Target, a DUF1987 domain-containing protein from Bacteroidota: MHKLSIKAKKDSPEVLFDPETNIFKVVGICHPENVTVFFQPAIDWLDSYKSYLTKAGKDDKKDIKVIFFFRYFNSASYKYLITLLHKINEFTELGIGVFVEWHYEKDDEEMKESGIELFEFSMLKMPYVCIESEF

Starting antibody Fv, with heavy (HC) and light (LC) chains each numbered sequentially: VH: QVQLQESGPGLVKPSETLSLTCAVSGYSISNIFTWGWIRQPPGKGLEWIGSIYFNGRTAYNPSLKSRVTISVDTSKNQFSLKLSSVTAADTAVYYCAGDGPDVFYADNWGQGTLVTVSS VL: QSVLTQPPSVSAAPGQKVTISCSGSSSSTRLTYVSWYQQLPGTAPKLLIYDISNRPSGIPDRFSGSKSGTSATLGITGLQTGDEADYYCGTFSGIFAEVFGGGTKLEIK

Computed backbone of the complex, before any changes:
């Protein structure tokens, strides 16, 4: 599996999904001009990686860490973030440990609460933590 | 072009169940993130009733929650509202609505249907 | 929960400018994703503004939105008689429950 690497831009986040480290990151400002076009590669990559791991032996199924860190995201991105979280939930069906981190800036209580509500609404099937961080 | 159309009885007796269907055309309901119902009593403001999402979750207005059921039928490209135990206070124009590409909710609205609760 | 307060009515002459306010009633009212709707007489509401200040395709730029603290504002310039309508703000109580303001009637004199 090749990693997914999308550079951050002014209005779109960095996406780095690395199968060698099993660390999946989405970081930055999320207001892409076309949210469907922006998120589709990430959705497709997760589907491909799940298919790859379904064929792998147990020794090749390593724990996954998912990191979200947004300064802002627009309302349209909610549906794609929920879609990503549903795809992430599916990895637990393979007996893989999955851990989610929601990072937020100092004094950004709204962003912290958005992460909690997003995870509850997505029926997240694994533990998460909210972490105060700096870009 | 997404088009939404409400249908159902225009007259409902008190204590009965109000039942409405929203037909979606021009787009598959399975490709849309959220669908909702809003009502407007004559001469009054908009009141959100509830929504159903692509993952099957629902959210309901707390003042109505015990009486509301929203459901989706993907094979018919429709979603529905049931409001039980109606009274005259439930007389309103009922709208269905759905999301759009750039917004989370209520980009597309049906034309509305008046439902009167009367003996 | 959240209550959104709007003035009941505003009025102006054609060509003038108006603003319509939408205020949250508590610190827990989130205005991150304020939307504005126009309801012409006898019609369904139409989305004018989403995410505070963005216009959907087909909405002219004389409609604008902004936010300051717990208050959001719809601005309408170059008023036309066809702008006579009810205007509603909306936001989410939490991410997934929508709340509407009480509405503002715009009268064009």
């Amino acid at each position: 599996m090749h990693k997914l690497s999308i550079k951050a831009k002014k209005d779109s986040p960095e996406v780095l999904f690395d199968p060698e480290t099993n660390i999946f990151k989405v970081v930055g400002i999320c207001h892409p001009e076309n949210v469907t076009v922006f998120f589709q590669p990430a959705i497709d990559w997760l589907d491909s990686y799940k298919s790859y791991l379904t064929k792998a032996g147990k020794d090749d199924k390593k724990d996954i860490k998912v990191i979200f860190f947004f300064r802002y995201f627009n309302s349209a991105s909610y549906k794609y973030l929920i879609t990503l979280l549903h795809k992430i939930n599916e990895f637990t069906e393979l007996g893989i440990g999955v851990f989610v981190e929601w990072h937020y800036e100092k004094d950004d209580e709204e962003m912290k609460e958005s992460g909690i509500e997003l995870f509850e609404f997505s029926m997240l099937k694994m533990p998460y933590v909210c972490i105060e961080s700096e870009f | 072009q997404v088009q939404l159309q409400e249908s159902g009885p225009g007259l409902v007796k008190p204590s009965e169940t109000l039942s409405l269907t929203c037909a979606v055309s021009g787009y598959s309901i399975s490709n849309i993130f959220t669908w909702g119902w809003i009502r407007q009593p004559p001469g009054k403001g908009l009141e959100w009733i509830g929504s159903i999402y692509f993952n099957g979750r629902t959210a309901y207005n707390p003042s109505l929650k015990s009486r509301v059921t929203i459901s989706v039928d993907t094979s018919k490209n429709q979603f529905s509202l049931k409001l039980s135990s109606v009274t005259a206070a439930d007389t309103a124009v009922y709208y269905c609505a759905g999301d759009g590409p750039d917004v989370f909710y209520a980009d597309n609205w049906g034309q509305g249907t008046l439902v009167t609760v009367s003996s | 929960q959240s209550v959104l307060t709007q003035p009941p009515s505003v009025s102006a002459a054609p060509g003038q400018k108006v603003t319509i306010s939408c205020s949250g009633s508590s610190s827990s009212t989130r205005l991150t994703y304020v939307s504005w709707y126009q309801q012409l007489p006898g019609t369904a509401p139409k989305l004018l503004i989403y995410d505070i200040s963005n216009r959907p395709s087909g909405i002219p730029d004389r409609f604008s939105g902004s936010k300051s603290g717990t208050s959001a504002t719809l601005g309408i310039t170059g008023l036309q008689t066809g702008d006579e309508a009810d205007y509603y703000c909306g936001t989410f109580s939490g991410i997934f429950a929508e709340v509407f303001g009480g509405g503002t009637k715009l009268e064009i004199k």

None of these binders has been made or assayed; all structures and binding effects are predictions.

## Mutant 1: LC position 51

LC D51Y is predicted to be strongly deleterious. In the starting design, this CDR-L2 aspartate sits against target S75 and hydrogen-bonds to both its backbone and its side chain. With tyrosine, no reliable binding pose emerges. A bulky ring probably cannot reproduce the close polar fit of a short carboxylate. The starting design is kept.

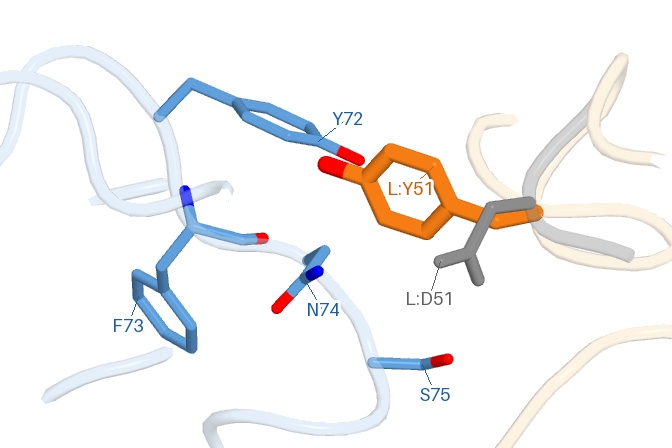
LC D51Y overlaid on the earlier pose near target Y72, F73, N74 and S75, with the old side chain gray, the new one orange and the target blue. Only one of the repeated predictions is pictured each time, with dashes for its possible hydrogen bonds; only those that persist from model to model count as bonds in the text.

## Mutant 2: HC position 105

The CDR-H3 edit HC Y105L is predicted to be neutral. Neither tyrosine nor leucine makes a lasting target contact here, which may explain the indifference. LC F96 picks up a contact with target Y78, with no net benefit, and the edit is not carried forward.

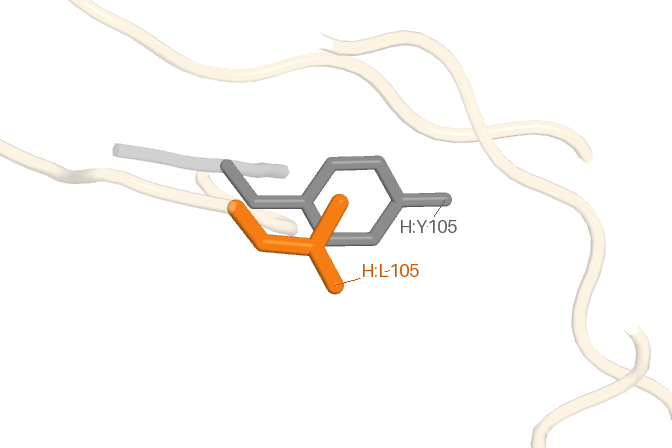
HC Y105L, with no target residue near enough to draw.

## Mutant 3: HC position 57

HC R57N, in CDR-H2, is predicted to be tolerated, with no real change. Arginine hydrogen-bonds to the backbones of target E120 and F121 and lies against F121 and M123. The shorter asparagine keeps only the two interactions with F121. These may be the ones that matter, with the extra reach and charge dispensable. Arginine stays.

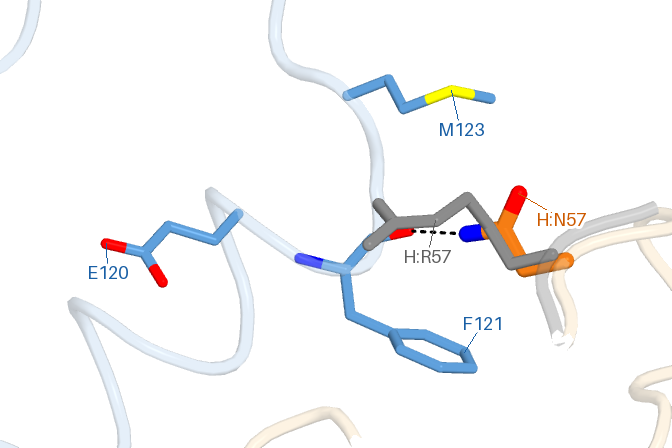
HC R57N beside target E120, F121 and M123.

## Mutant 4: HC positions 55, 103 and 104, LC position 32

Together, HC N55G, HC V103G, HC F104A and LC T32N are computed to be highly unfavorable. HC G55 loses the hydrogen bond and packing with target H86, and HC A104 gives up the ring that lay on target S75 and Y78. HC G103 only grazes target S75 and A76, while LC N32 trades a hydrogen bond to target E110 for a faint touch on Y72.

The pose also shifts. HC F54 leaves target I82 and HC R57 loses its bond to E120, although LC F96 gains Y78. Removing so much contact surface is a plausible cause, but no single edit can be blamed. All four are discarded.

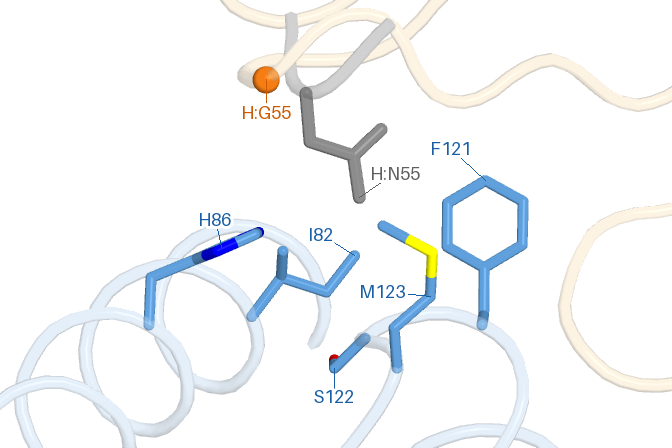
HC N55G among target I82, H86, F121, S122 and M123.

## Mutant 5: LC position 30

The prediction for LC R30N is severely damaging. This CDR-L1 arginine forms a salt bridge with target E117, whereas asparagine merely brushes target E110. A long, positive side chain probably suits this glutamate-rich helix in a way that a short, neutral one cannot. The edit is dropped.

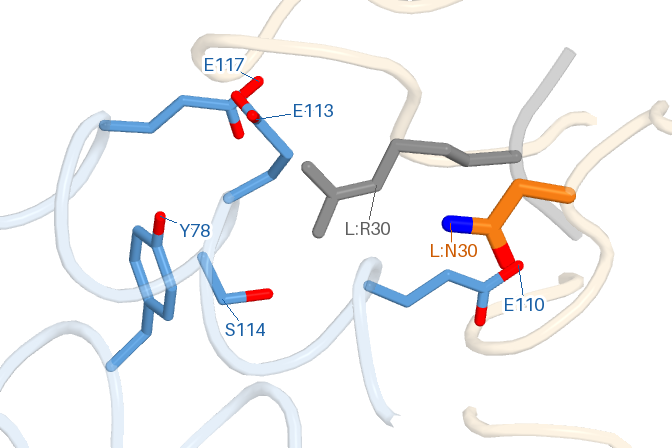
LC R30N facing target Y78, E110, E113, S114 and E117.

## Mutant 6: LC position 51

LC D51W is computed to be very unfavorable. As with tyrosine, the aspartate's hydrogen bonds to target S75 give way to a complex that cannot be placed with confidence. Both results suggest that this site wants a compact hydrogen-bond acceptor. The starting design remains the best design so far.

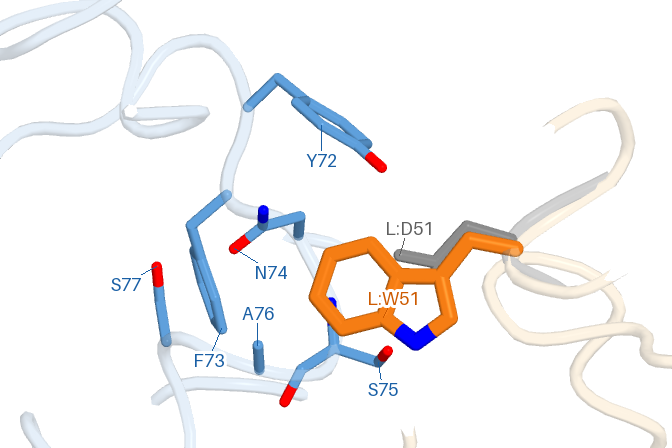
LC D51W overlaid on the earlier pose, next to target residues Y72 through S77.

## Mutant 7: HC positions 53, 54 and 55, LC position 51

Combining HC Y53W, HC F54I, HC N55D and LC D51G is predicted to be strongly deleterious. The original CDR-H2 residues cover target F121, I82 and H86, and LC D51 holds target S75. The mutant has no dependable pose. Glycine removes the carboxylate without adding bulk, which would fit a need for the aspartate itself, but the three HC edits prevent a firm conclusion. None is kept.

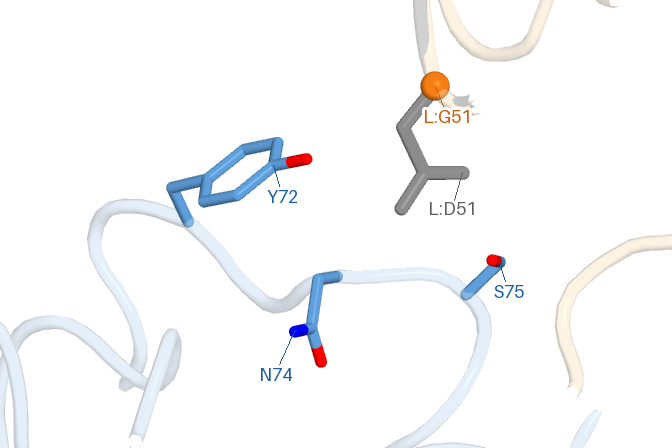
LC D51G overlaid on the earlier pose near target Y72, N74 and S75.

## Mutant 8: LC position 32

On its own, LC T32N is computed to be unfavorable. Like the threonine it replaces in CDR-L1, asparagine hydrogen-bonds to target E110, and it adds packing against that residue. The contacts therefore do not explain the decline. Threonine is retained.

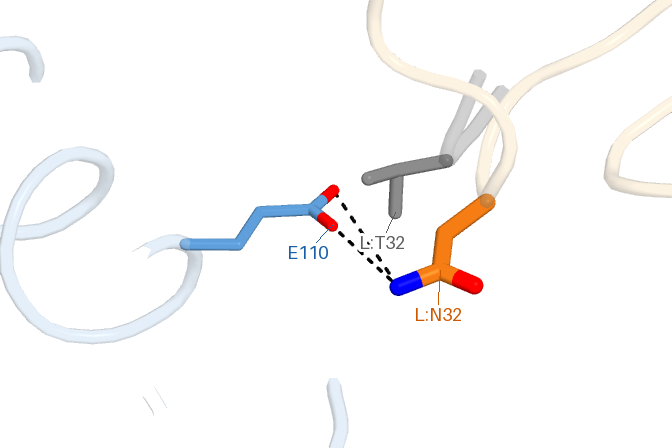
LC T32N next to target E110.

## Mutant 9: HC positions 33 and 104, LC positions 30 and 33

The set HC F33H, HC F104Y, LC R30G and LC Y33F is predicted to be very damaging. Beforehand, HC F33 rests on target K79 and I82, HC F104 covers S75 and Y78, and LC R30 pairs with E117. LC Y33 hydrogen-bonds to the backbone of target F73 while contacting N74, S75 and Y78.

No credible pose remains afterward. Losing the arginine could be enough, given mutant 5, but phenylalanine at LC 33 also lacks the hydroxyl that presumably makes the bond to target F73. The set is discarded.

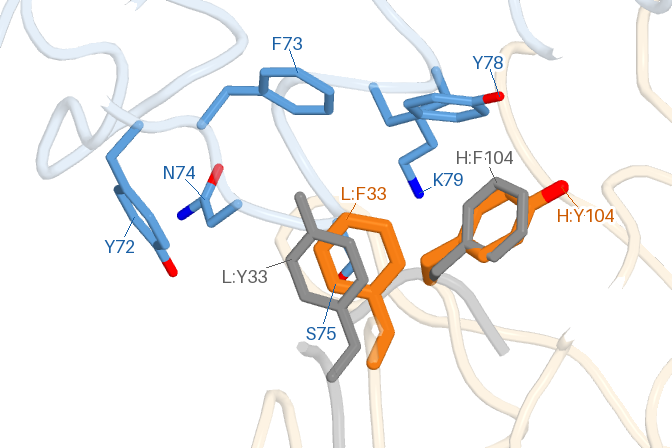
LC Y33F and HC F104Y with target Y72, F73, N74, S75, Y78 and K79.

## Mutant 10: HC positions 53, 99 and 104, LC position 51

HC Y53W, HC D99G, HC F104P and LC D51N are jointly computed to be highly unfavorable. Three of the replaced residues touch the target: HC Y53 at F121, HC F104 at S75 and Y78, and LC D51 at S75. HC D99 has no stable contact. The mutant's pose is uncertain, and the new glycine and proline might reshape CDR-H3, so whether asparagine alone could replace LC D51 stays open. The starting design stands.

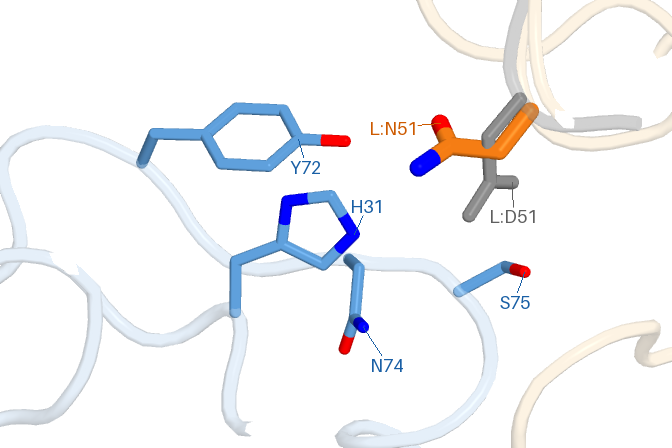
LC D51N overlaid on the earlier pose near target H31, Y72, N74 and S75.

## Mutant 11: HC position 32

HC I32Q is predicted to be beneficial. The CDR-H1 isoleucine has no consistent target contact, and glutamine only just reaches target K79. A polar side chain may be better suited beside a lysine at the interface edge, though so faint a contact explains little. This becomes the best design so far.

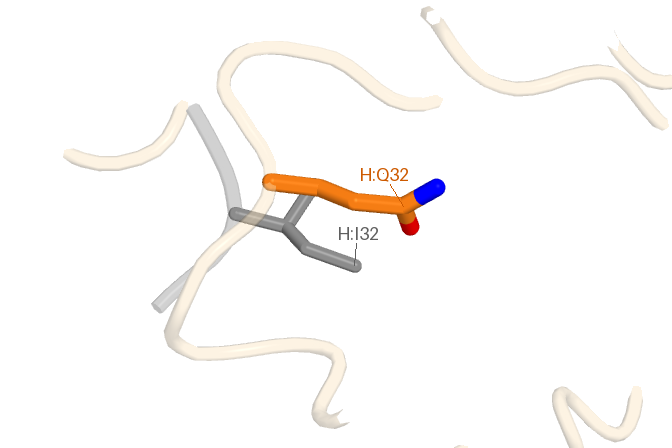
HC I32Q, with no target residue within drawing range.

## Mutant 12: HC positions 33, 54 and 55, LC position 95

On the HC Q32 background, HC F33H, HC F54Y, HC N55T and LC I95S are predicted to be severely deleterious. HC H33 hardly reaches target K79, where phenylalanine covered K79 and I82. HC Y54 exchanges packing on target I82 for a hydrogen bond to T83. HC T55 loses target H86 and the bond to the F121 backbone that asparagine makes in this background.

LC S95 gives up the isoleucine's contacts with target Y78, S114 and E117, including a backbone hydrogen bond to E117, and HC R57 loses its bond to E120. One new polar contact seems poor compensation for so much packing, though the edits cannot be separated. None is carried forward.

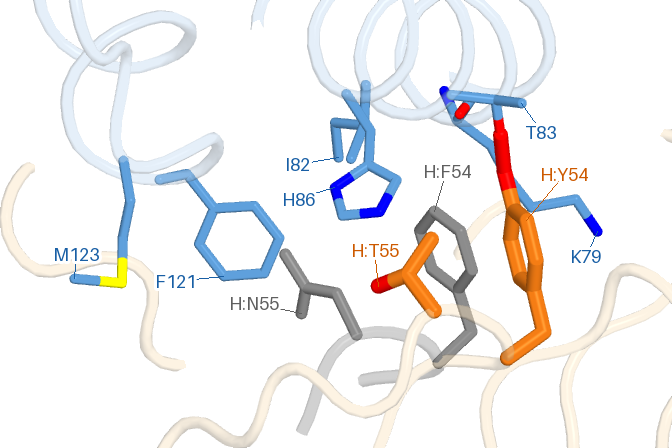
HC F54Y and HC N55T with target K79, I82, T83, H86, F121 and M123.

## Mutant 13: LC position 32

LC T32S is computed to be unfavorable. Threonine hydrogen-bonds to target E110, while serine only skims E110 and Y72. Since asparagine keeps the bond and also does worse, threonine's branched shape may matter, perhaps by steadying the loop. The best design so far is unchanged.

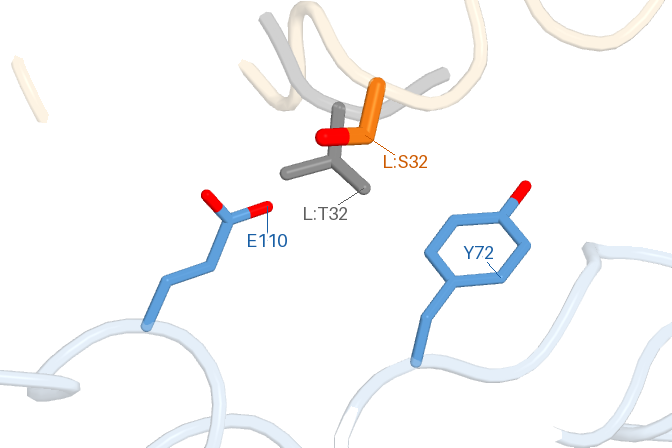
LC T32S near target Y72 and E110.

## Mutant 14: HC positions 34 and 59, LC positions 92 and 95

Adding HC T34F, HC A59I, LC F92L and LC I95L is predicted to be advantageous. HC I59 now reaches target F121 and LC L92 reaches target Y78, where the old residues made no lasting contact. LC L95 keeps the isoleucine's contacts and adds target F73 and L118. HC F34, like the threonine before it, stays off the target.

Elsewhere, HC Y105 gains target S75, LC T32 gains Y72 and LC F96 gains E117. Fuller hydrophobic packing is a likely explanation, but the credit belongs to the group. All four edits are kept.

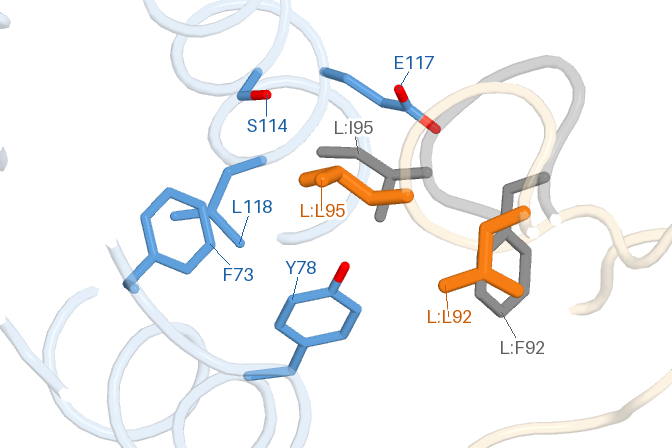
LC I95L and LC F92L against target F73, Y78, S114, E117 and L118.

## The final design

Mutant 14 is the best overall, with a confidently modelled interface and better predicted binding than the start. It carries HC I32Q, HC T34F, HC A59I, LC F92L and LC I95L.

Final sequence: VH: QVQLQESGPGLVKPSETLSLTCAVSGYSISNQFFWGWIRQPPGKGLEWIGSIYFNGRTIYNPSLKSRVTISVDTSKNQFSLKLSSVTAADTAVYYCAGDGPDVFYADNWGQGTLVTVSS VL: QSVLTQPPSVSAAPGQKVTISCSGSSSSTRLTYVSWYQQLPGTAPKLLIYDISNRPSGIPDRFSGSKSGTSATLGITGLQTGDEADYYCGTLSGLFAEVFGGGTKLEIK

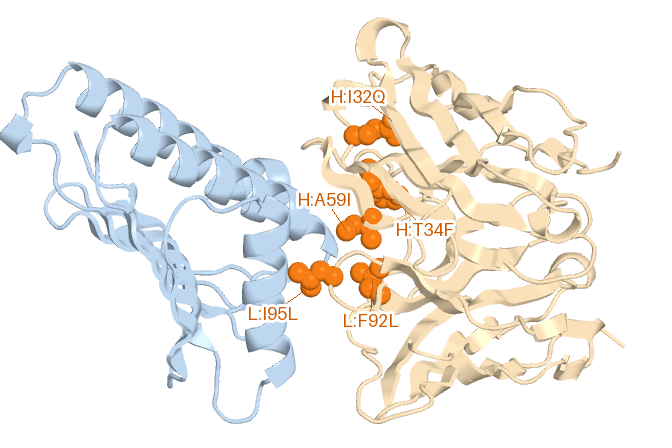
The final complex, with the target pale blue, the binder pale orange and side chains that differ from the start as orange spheres.

## What this target wants

The predictions favor broad nonpolar coverage of target Y78, I82, L118 and F121. Aromatics at HC 33, 53 and 54 and LC 96 supply it, together with isoleucine at HC 59 and leucines at LC 92 and 95, although these positions were never edited singly.

The polar contacts appear exacting. The models favor aspartate at LC 51 for target S75, with LC Y33 bonded to the nearby F73 backbone. They also favor arginine at LC 30 and threonine at LC 32, even though in the final model these pack against target E110 and Y72, respectively, without their earlier polar bonds. HC 57 accepts arginine or asparagine against target F121, and peripheral HC 32 prefers glutamine to isoleucine.

The predictions argue against large aromatics at LC 51, a short neutral residue at LC 30, serine or asparagine at LC 32, and making several packing residues smaller or more polar at once.